# Minibinder variants against a head-to-tail stopper

The target was the head-to-tail stopper from Caudoviricetes.

Target sequence: MYDRRISIVTPGTAADGYSGVTVPDWATATVTEVPFGVEVQPRMTTEDTDDGRRGFIQVGWRVISPPGHVIPLGDLDRIRVEGMADDLDVVGNPGTWEHTSMRHSEIDVEVARG

Starting binder: SEFEDFLEKVKEVFREFLKQGFMTEKQVKQLAKNIYEDFGDLGFSDDEYDRIRETLFDLYYEYKEENQ

Modelled complex:
């Protein structure tokens, strides 16, 4: 069930030389191992159907932590799943799923672009 | 047909799952179940969804043989 190991990938920061605005820098990212196992469920998902073909389906996963364990995901963080070829971007708002006395995370993810 | 078009899209996306190097037999079962549940309103028959599941397992084992 919760048999997958994941890490949180937090980008570094770099300044845009013209504006001084900070941007994410994936080359200097830090990787923090999550100290508990999770479940990673593959799911085929639809995006909003704006491509004019017979529906659009794509690769996705849902990452689910055990009861009483919250994945400490920051706004810009990606998820690295042990054994998976690419890091994953978060889709939507992480941690919005079900609050109980045994709080946990359910996070929808897709292959990161960039 | 509408089913055959859907099946071809499912196969295309499933090949992307395989490239991630992550799939197990358990996860192929989970994916087939999720397709049945998430796309059940497309109106395909139970036999057609069974064919999707069988196709996913066929592709899975073919991929494992070619890459091991």
């Amino acid at each position: 069930m919760y048999d997958r190991r994941i890490s949180i990938v937090t980008p570094g920061t770099a300044a845009d030389g013209y504006s001084g605005v900070t941007v994410p820098d994936w080359a200097t990212a830090t990787v923090t191992e999550v100290p508990f196992g999770v479940e990673v469920q593959p799911r085929m998902t639809t995006e909003d159907t704006d491509d004019g073909r017979r529906g659009f389906i794509q690769v996705g996963w849902r990452v689910i932590s055990p009861p009483g364990h919250v994945i400490p995901l920051g706004d810009l963080d990606r998820i690295r799943v042990e054994g998976m070829a690419d890091d994953l971007d978060v889709v939507g708002n992480p941690g919005t799923w079900e609050h109980t006395s045994m709080r946990h995370s359910e996070i929808d993810v897709e292959v990161a672009r960039g | 047909s509408e089913f055959e078009d859907f099946l071809e899209k499912v196969k295309e996306v499933f090949r992307e799952f395989l490239k991630q190097g992550f799939m197990t037999e358990k996860q192929v079962k989970q994916l087939a179940k999720n397709i049945y549940e998430d796309f059940g309103d497309l109106g395909f028959s139970d036999d057609e969804y069974d064919r999707i599941r069988e196709t996913l397992f066929d592709l899975y084992y073919e991929y494992k043989e070619e890459n091991q």

All structures and binding effects came from computed models, not from measurement.

## Helix 2 and the loop before it

The first variant combined Glu2→Asn and Phe14→Tyr in helix 1 with Leu31→Met in helix 2, and predicted binding worsened. Leu31 had rested against the target's Pro42, Arg43 and Met44, while Phe14 only grazed Met44 and Glu2 had no lasting contact. The variant could not be placed reliably on the target, so the cause stayed unclear and the starting binder remained the working design.

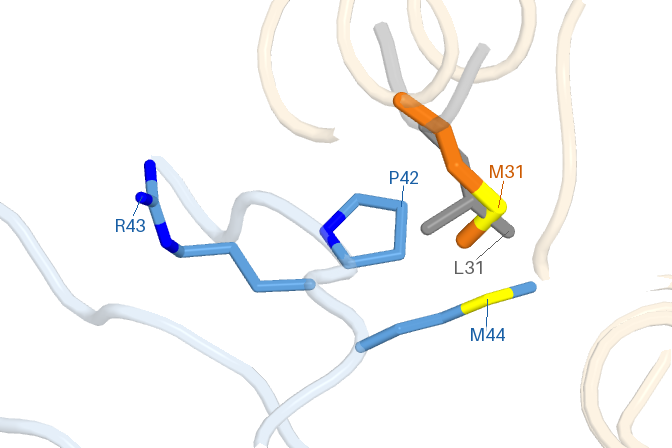
Leu31→Met, with the old side chain in gray, the new one in orange and the target's Pro42, Arg43 and Met44 in blue. Only one of the repeated predictions is pictured each time, with dashes for its possible hydrogen bonds; the description keeps to bonds found in a majority of the models.

Swapping in Gln20→Tyr, Phe22→Met and Gln27→Asn gave a stronger predicted binder, which became the working design. At the end of helix 1, Tyr20 kept contact with the target's Trp61 and reached Val111, giving up Met84 and a backbone hydrogen bond to Ala85. In the loop, Met22 added the target's Val81 to Arg4, Val40 and Met84. Asn27, in helix 2, stayed against the target's Pro42 but lost the glutamine's hydrogen bonds. Added nonpolar contact may have outweighed those losses.

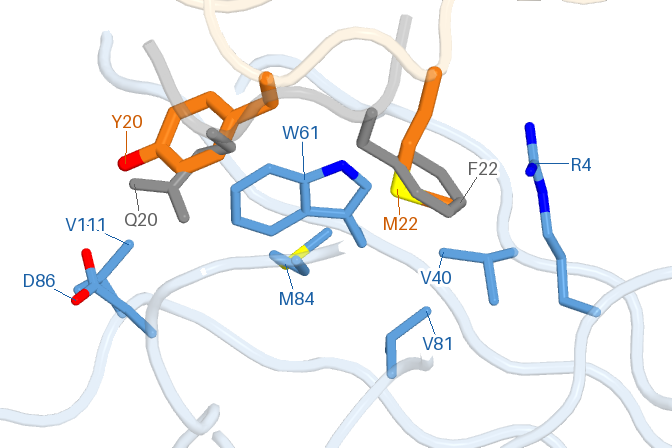
Phe22→Met and Gln20→Tyr with the target's Arg4, Val40, Trp61, Val81, Met84 and Val111.

## Helix 1 and the flanking contacts of helix 2

Modelled with the target, the Phe6→Leu, Phe17→Tyr, Lys26→Gln variant seemed a weaker binder. Phe17 had lain across the target's Pro42–Met44 and Val59–Trp61. Tyrosine kept most of this and hydrogen-bonded to the target backbone at Arg43, Met44 and Gly60, perhaps without repaying the cost of burying a hydroxyl. Gln26 lost the lysine's faint contact with the target's Met1 and Glu39, and neither residue at position 6 engaged steadily.

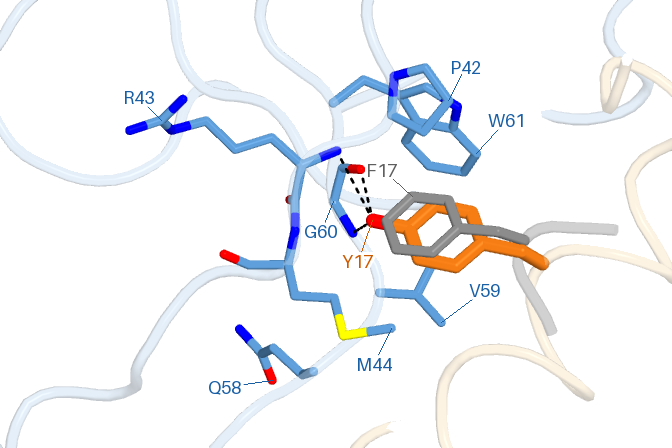
Phe17→Tyr among the target's Pro42–Met44 and Gln58–Trp61.

The Tyr20→Asn, Asn27→Thr, Phe39→Asn variant was predicted to bind less well. Asn20 let go of the target's Trp61 and Val111, while Thr27 still met Pro42. In helix 2, position 39 traded packing against the target's Thr46 and Ile57 for hydrogen bonds to the backbone of Met44 and Thr46. Two small amides probably could not replace the surface that the rings had covered.

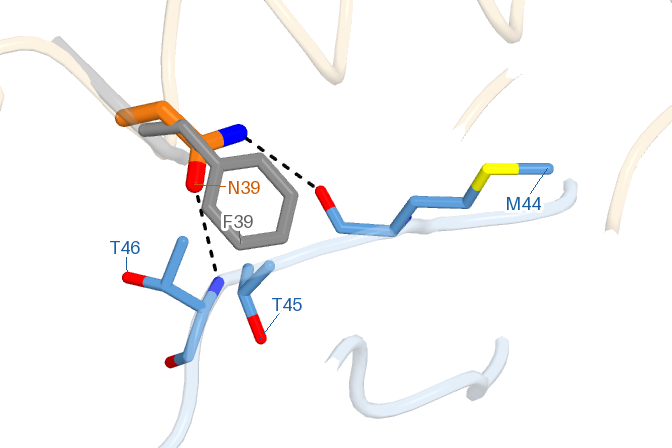
Phe39→Asn near the target's Met44, Thr45 and Thr46, with the old binder laid onto the new pose.

If tested, Phe14→Trp, Phe17→Arg and Asn34→Leu together were expected to fall far behind the working design. No dependable complex emerged. Arginine would have brought a charge into Phe17's largely nonpolar site, close to the target's Arg43. The bulkier ring at position 14 or the replacement of Asn34, which had leaned on that same arginine, could also have contributed.

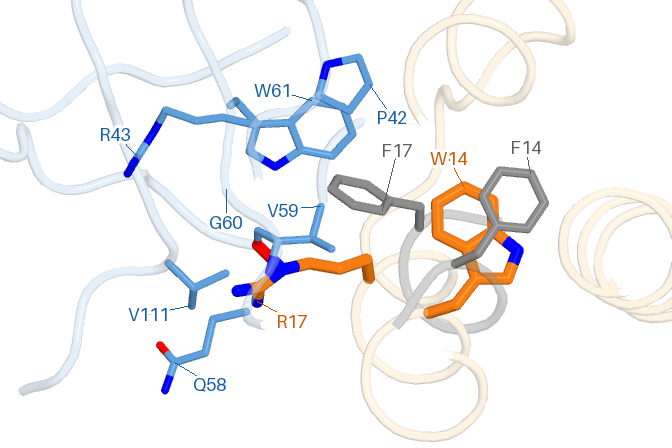
Phe17→Arg and Phe14→Trp with the target's Pro42, Arg43, Gln58–Trp61 and Val111.

Next came Asn34→Asp, Asp38→Tyr and Asp41→Tyr, all in helix 2, and predicted binding dropped sharply. Asn34 had touched the target's Arg43, Asp38 had formed a salt bridge with it, and Asp41 had brushed Arg53. Tyrosine could not supply that charge pairing, a plausible cost, though the modelled complex was too uncertain to confirm it.

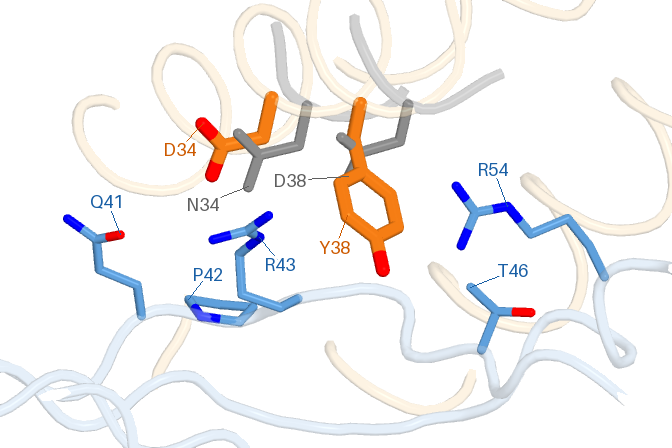
Asp38→Tyr and Asn34→Asp with the target's Gln41, Pro42, Arg43, Thr46 and Arg54.

With Val13→Leu and Tyr20→Gln swapped into helix 1, the binder ended up weaker in prediction. Leu13 retained the target's Met44, Ile57 and Val59 but not Gln58. Gln20 touched and hydrogen-bonded to the target's Trp61 but fell short of Val111. Other contacts appeared, including a salt bridge from the binder's Asp41 to the target's Arg54, so the contacts did not clearly explain the decline.

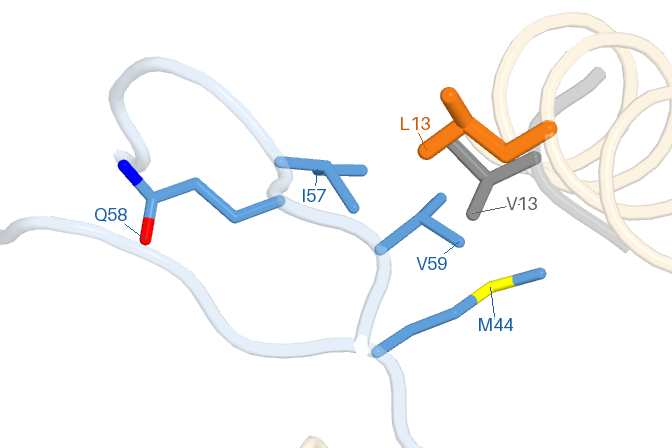
Val13→Leu beside the target's Met44, Ile57, Gln58 and Val59.

## The face against target residues 42–44 and 57–61

In the model, the Leu31→Glu, Asp41→Leu variant appeared far weaker and had no trustworthy placement. Asp41 had been only marginally in touch with the target's Arg53. The likelier problem was a carboxylate in Leu31's place, where it would have had to shed water against the target's Pro42 and Met44, despite Arg43 nearby.

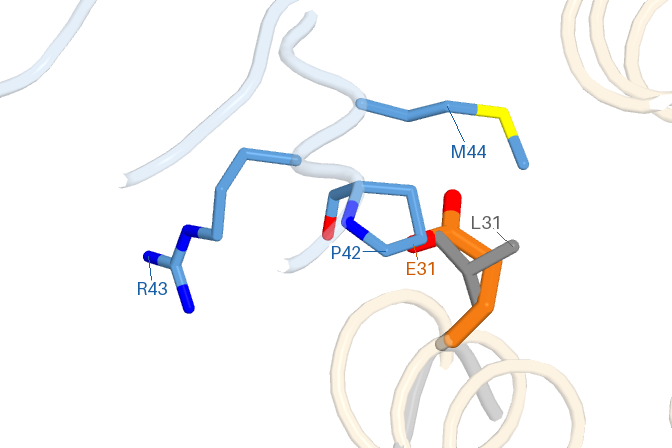
Leu31→Glu facing the target's Pro42, Arg43 and Met44.

The Glu16→Asp, Tyr20→Phe, Leu42→Asp variant bound worse by prediction. Phe20 kept the target's Trp61 and Val111 and added Val59. Asp16 skimmed the target's Val59 as the glutamate had, and Asp42 came weakly within reach of Arg53 and Arg54. The contacts offered no clear reason, though aspartate generally favors a helix less than glutamate or leucine does.

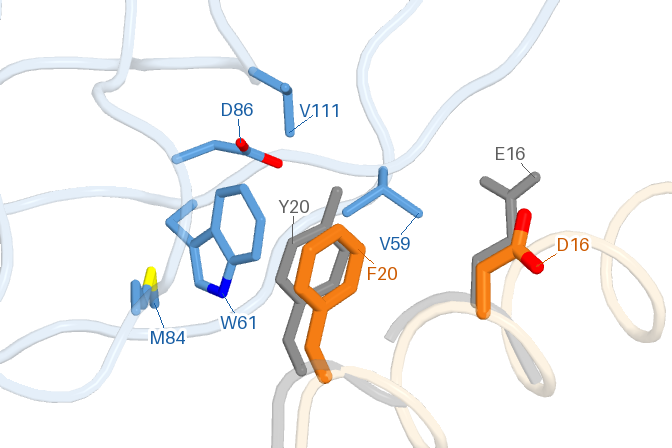
Tyr20→Phe and Glu16→Asp with the target's Val59, Trp61, Met84, Asp86 and Val111.

A test of Lys9→Leu, Val10→Trp and Leu31→Phe was forecast to put the variant well behind the working design. In helix 1, Lys9 and Val10 had both met the target's Ile57. Val10 and Leu31 had shared the target's Met44, and large rings at both positions may have crowded it. No credible binding mode was found.

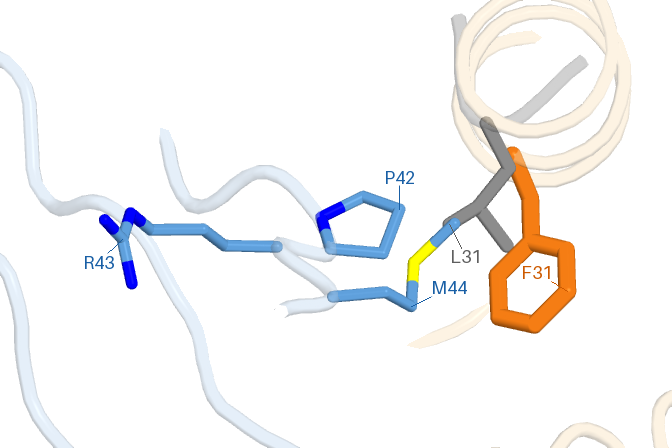
Leu31→Phe with the target's Pro42, Arg43 and Met44.

The substitutions Phe17→Met and Lys26→Arg followed, and predicted binding improved. Both were carried forward. Met17 held the target's Pro42, Arg43, Met44 and Val59 while releasing Gly60 and Trp61. Arg26, like the lysine, only just reached the target's Met1 and Glu39. A flexible nonpolar side chain may have fitted better than a rigid ring, but neither substitution was tried alone.

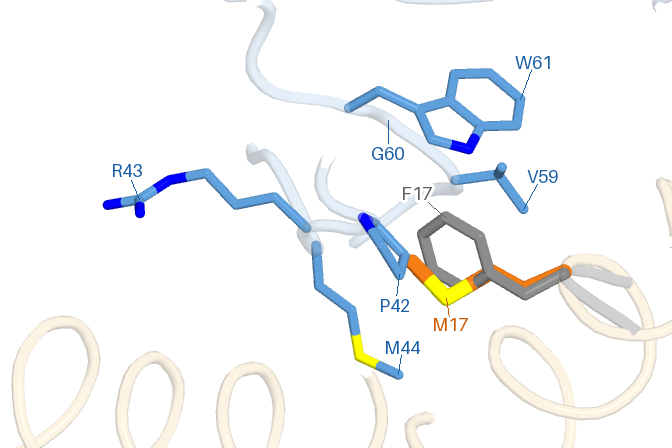
Phe17→Met among the target's Pro42–Met44 and Val59–Trp61.

Swapping in Glu2→Asp, Lys9→Phe and Val13→Phe left a much weaker predicted binder. Position 2 stayed out of contact. Phe9 added the target's Thr46 to Ile57, and Phe13 gained Arg43 while losing Gln58. However, the binder's Met17 lost the target's Arg43 and Met44, and Leu31 lost Arg43, suggesting that the new rings displaced their neighbors.

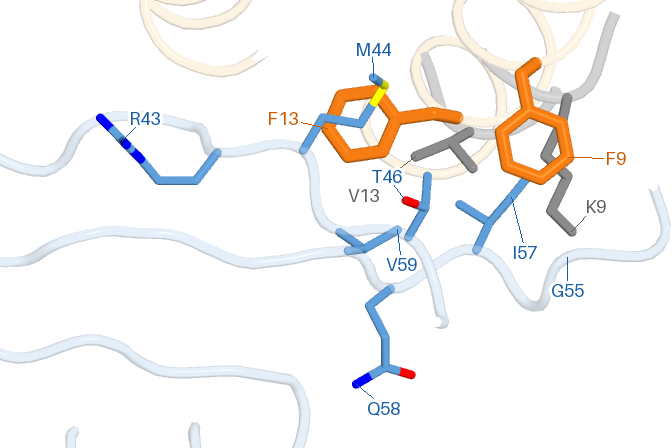
Val13→Phe and Lys9→Phe with the target's Arg43, Met44, Thr46 and Ile57–Val59.

## The loop and the helices on either side

Modelled in complex, the Val13→Leu, Tyr20→Gln, Met22→Gly variant looked stronger, and it became the working design. Leu13 kept only the target's Ile57 and Val59. Gln20 gave up the target's Val111 but hydrogen-bonded to Trp61 and the Ala85 backbone. Gly22 exchanged side-chain packing for backbone hydrogen bonds to the target's Arg4 and Gly83, and the binder's Arg26 gained a salt bridge to the target's Asp3.

Leu13 and Gln20 had fared worse earlier, alongside Phe17, Met22 and Lys26. Glycine may have let the loop settle closer to the target, although Met17 and Arg26 could also have made the difference.

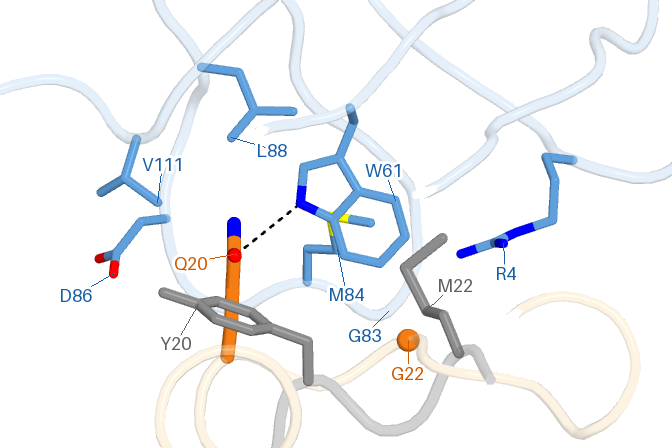
Tyr20→Gln and Met22→Gly with the target's Arg4, Trp61, Gly83, Met84, Asp86 and Val111.

The Gln20→Tyr, Met23→Leu, Gln30→His variant was computed to bind far worse. Tyr20 regained the target's Val111 but lost Met84 and the hydrogen bond to Trp61. In the loop, Leu23 kept the target's Pro42 without reaching Trp61. His30 lost the hydrogen bond to the target's Glu39 and hardly met Gln41, and the binder's Asn27 no longer bonded to the target's Arg4. These combined losses plausibly explained the drop.

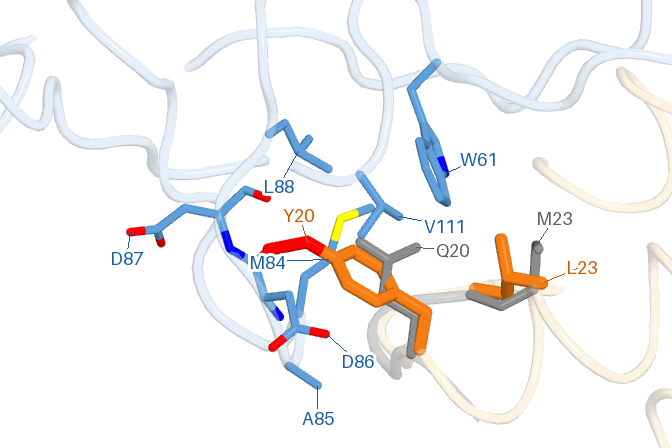
Gln20→Tyr and Met23→Leu with the target's Trp61, Met84–Leu88 and Val111.

If tested, Leu13→Asn with Asp50→Glu was expected to come out level with the working design, which was retained. Asn13 touched the target's Ile57 and Val59 as leucine had, and position 50, in helix 3, stayed clear of the target. New hydrogen bonds from the binder's Gln20 to the target's Asp86 may have offset contacts lost by the binder's Met23, Asn27 and Phe39.

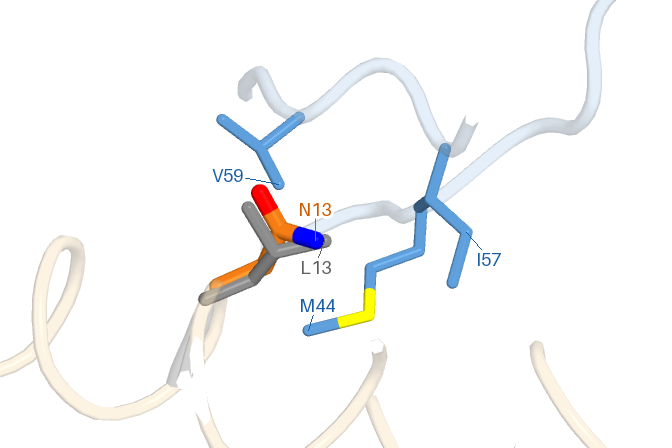
Leu13→Asn beside the target's Met44, Ile57 and Val59.

Then came Met17→Ile, Leu31→Tyr and Asp38→Lys, and predicted binding worsened greatly, with no reliable complex. Met17 had been touching the target's Pro42, Val59 and Trp61. A branched side chain there, a ring in Leu31's site beside the target's Met44, or a positive charge facing its Arg43 could each have been responsible.

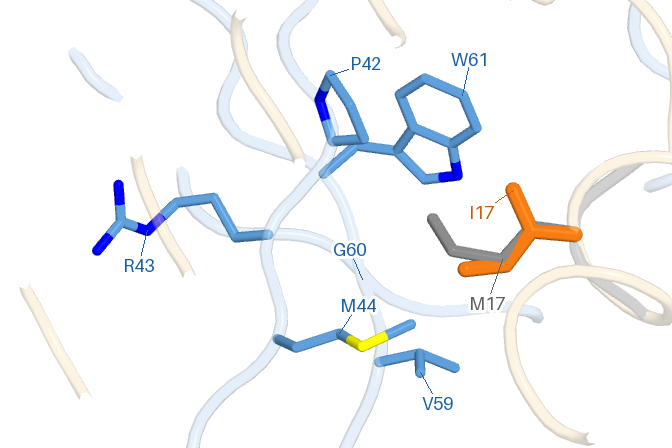
Met17→Ile with the target's Pro42–Met44 and Val59–Trp61, the variant laid onto the earlier design's pose.

## The resulting interface

The best design carried Val13→Leu, Phe17→Met, Phe22→Gly, Lys26→Arg and Gln27→Asn, with Gln20 restored. It was predicted to bind far better than the starting binder, through a confidently modelled interface.

Final binder: SEFEDFLEKVKELFREMLKQGGMTERNVKQLAKNIYEDFGDLGFSDDEYDRIRETLFDLYYEYKEENQ

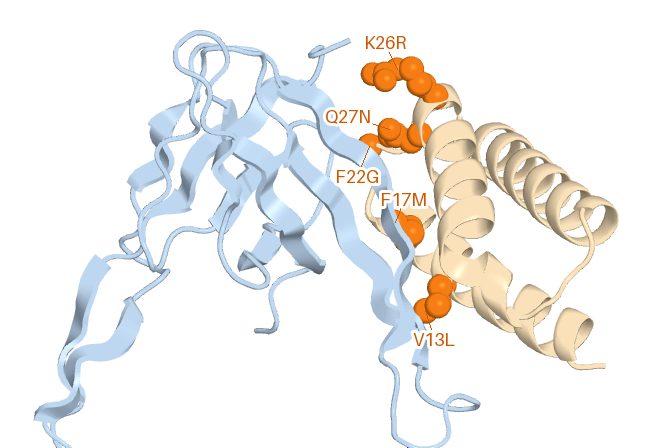
The final complex, with the target in pale blue, the binder in pale orange and side chains that differ from the start as orange spheres.

The predictions favored a nonpolar face over the target's Pro42, Met44, Ile57, Val59 and Trp61, supplied by binder residues including Val10, Met17, Met23, Leu31 and Phe39. Every variant that replaced Leu31 lost a reliable complex, though each carried other substitutions. Position 13 accommodated valine, leucine or asparagine.

Around that face, the models favored complementary polar groups: the binder's Asp38 against the target's Arg43, Arg26 against Asp3 and Glu39, Asn27 against Arg4 and Gln30 against Glu39. The preference at position 20 appeared to depend on its surroundings, with tyrosine doing well beside Met22 and glutamine beside Gly22, where the binder's backbone bonded to the target's Gly83 and Ala85.

The predictions argued against new rings at binder positions 9, 10, 13 and 31, charges at 17 and 31, and removing the acid at 38, with the caveat that none of these was tried in isolation.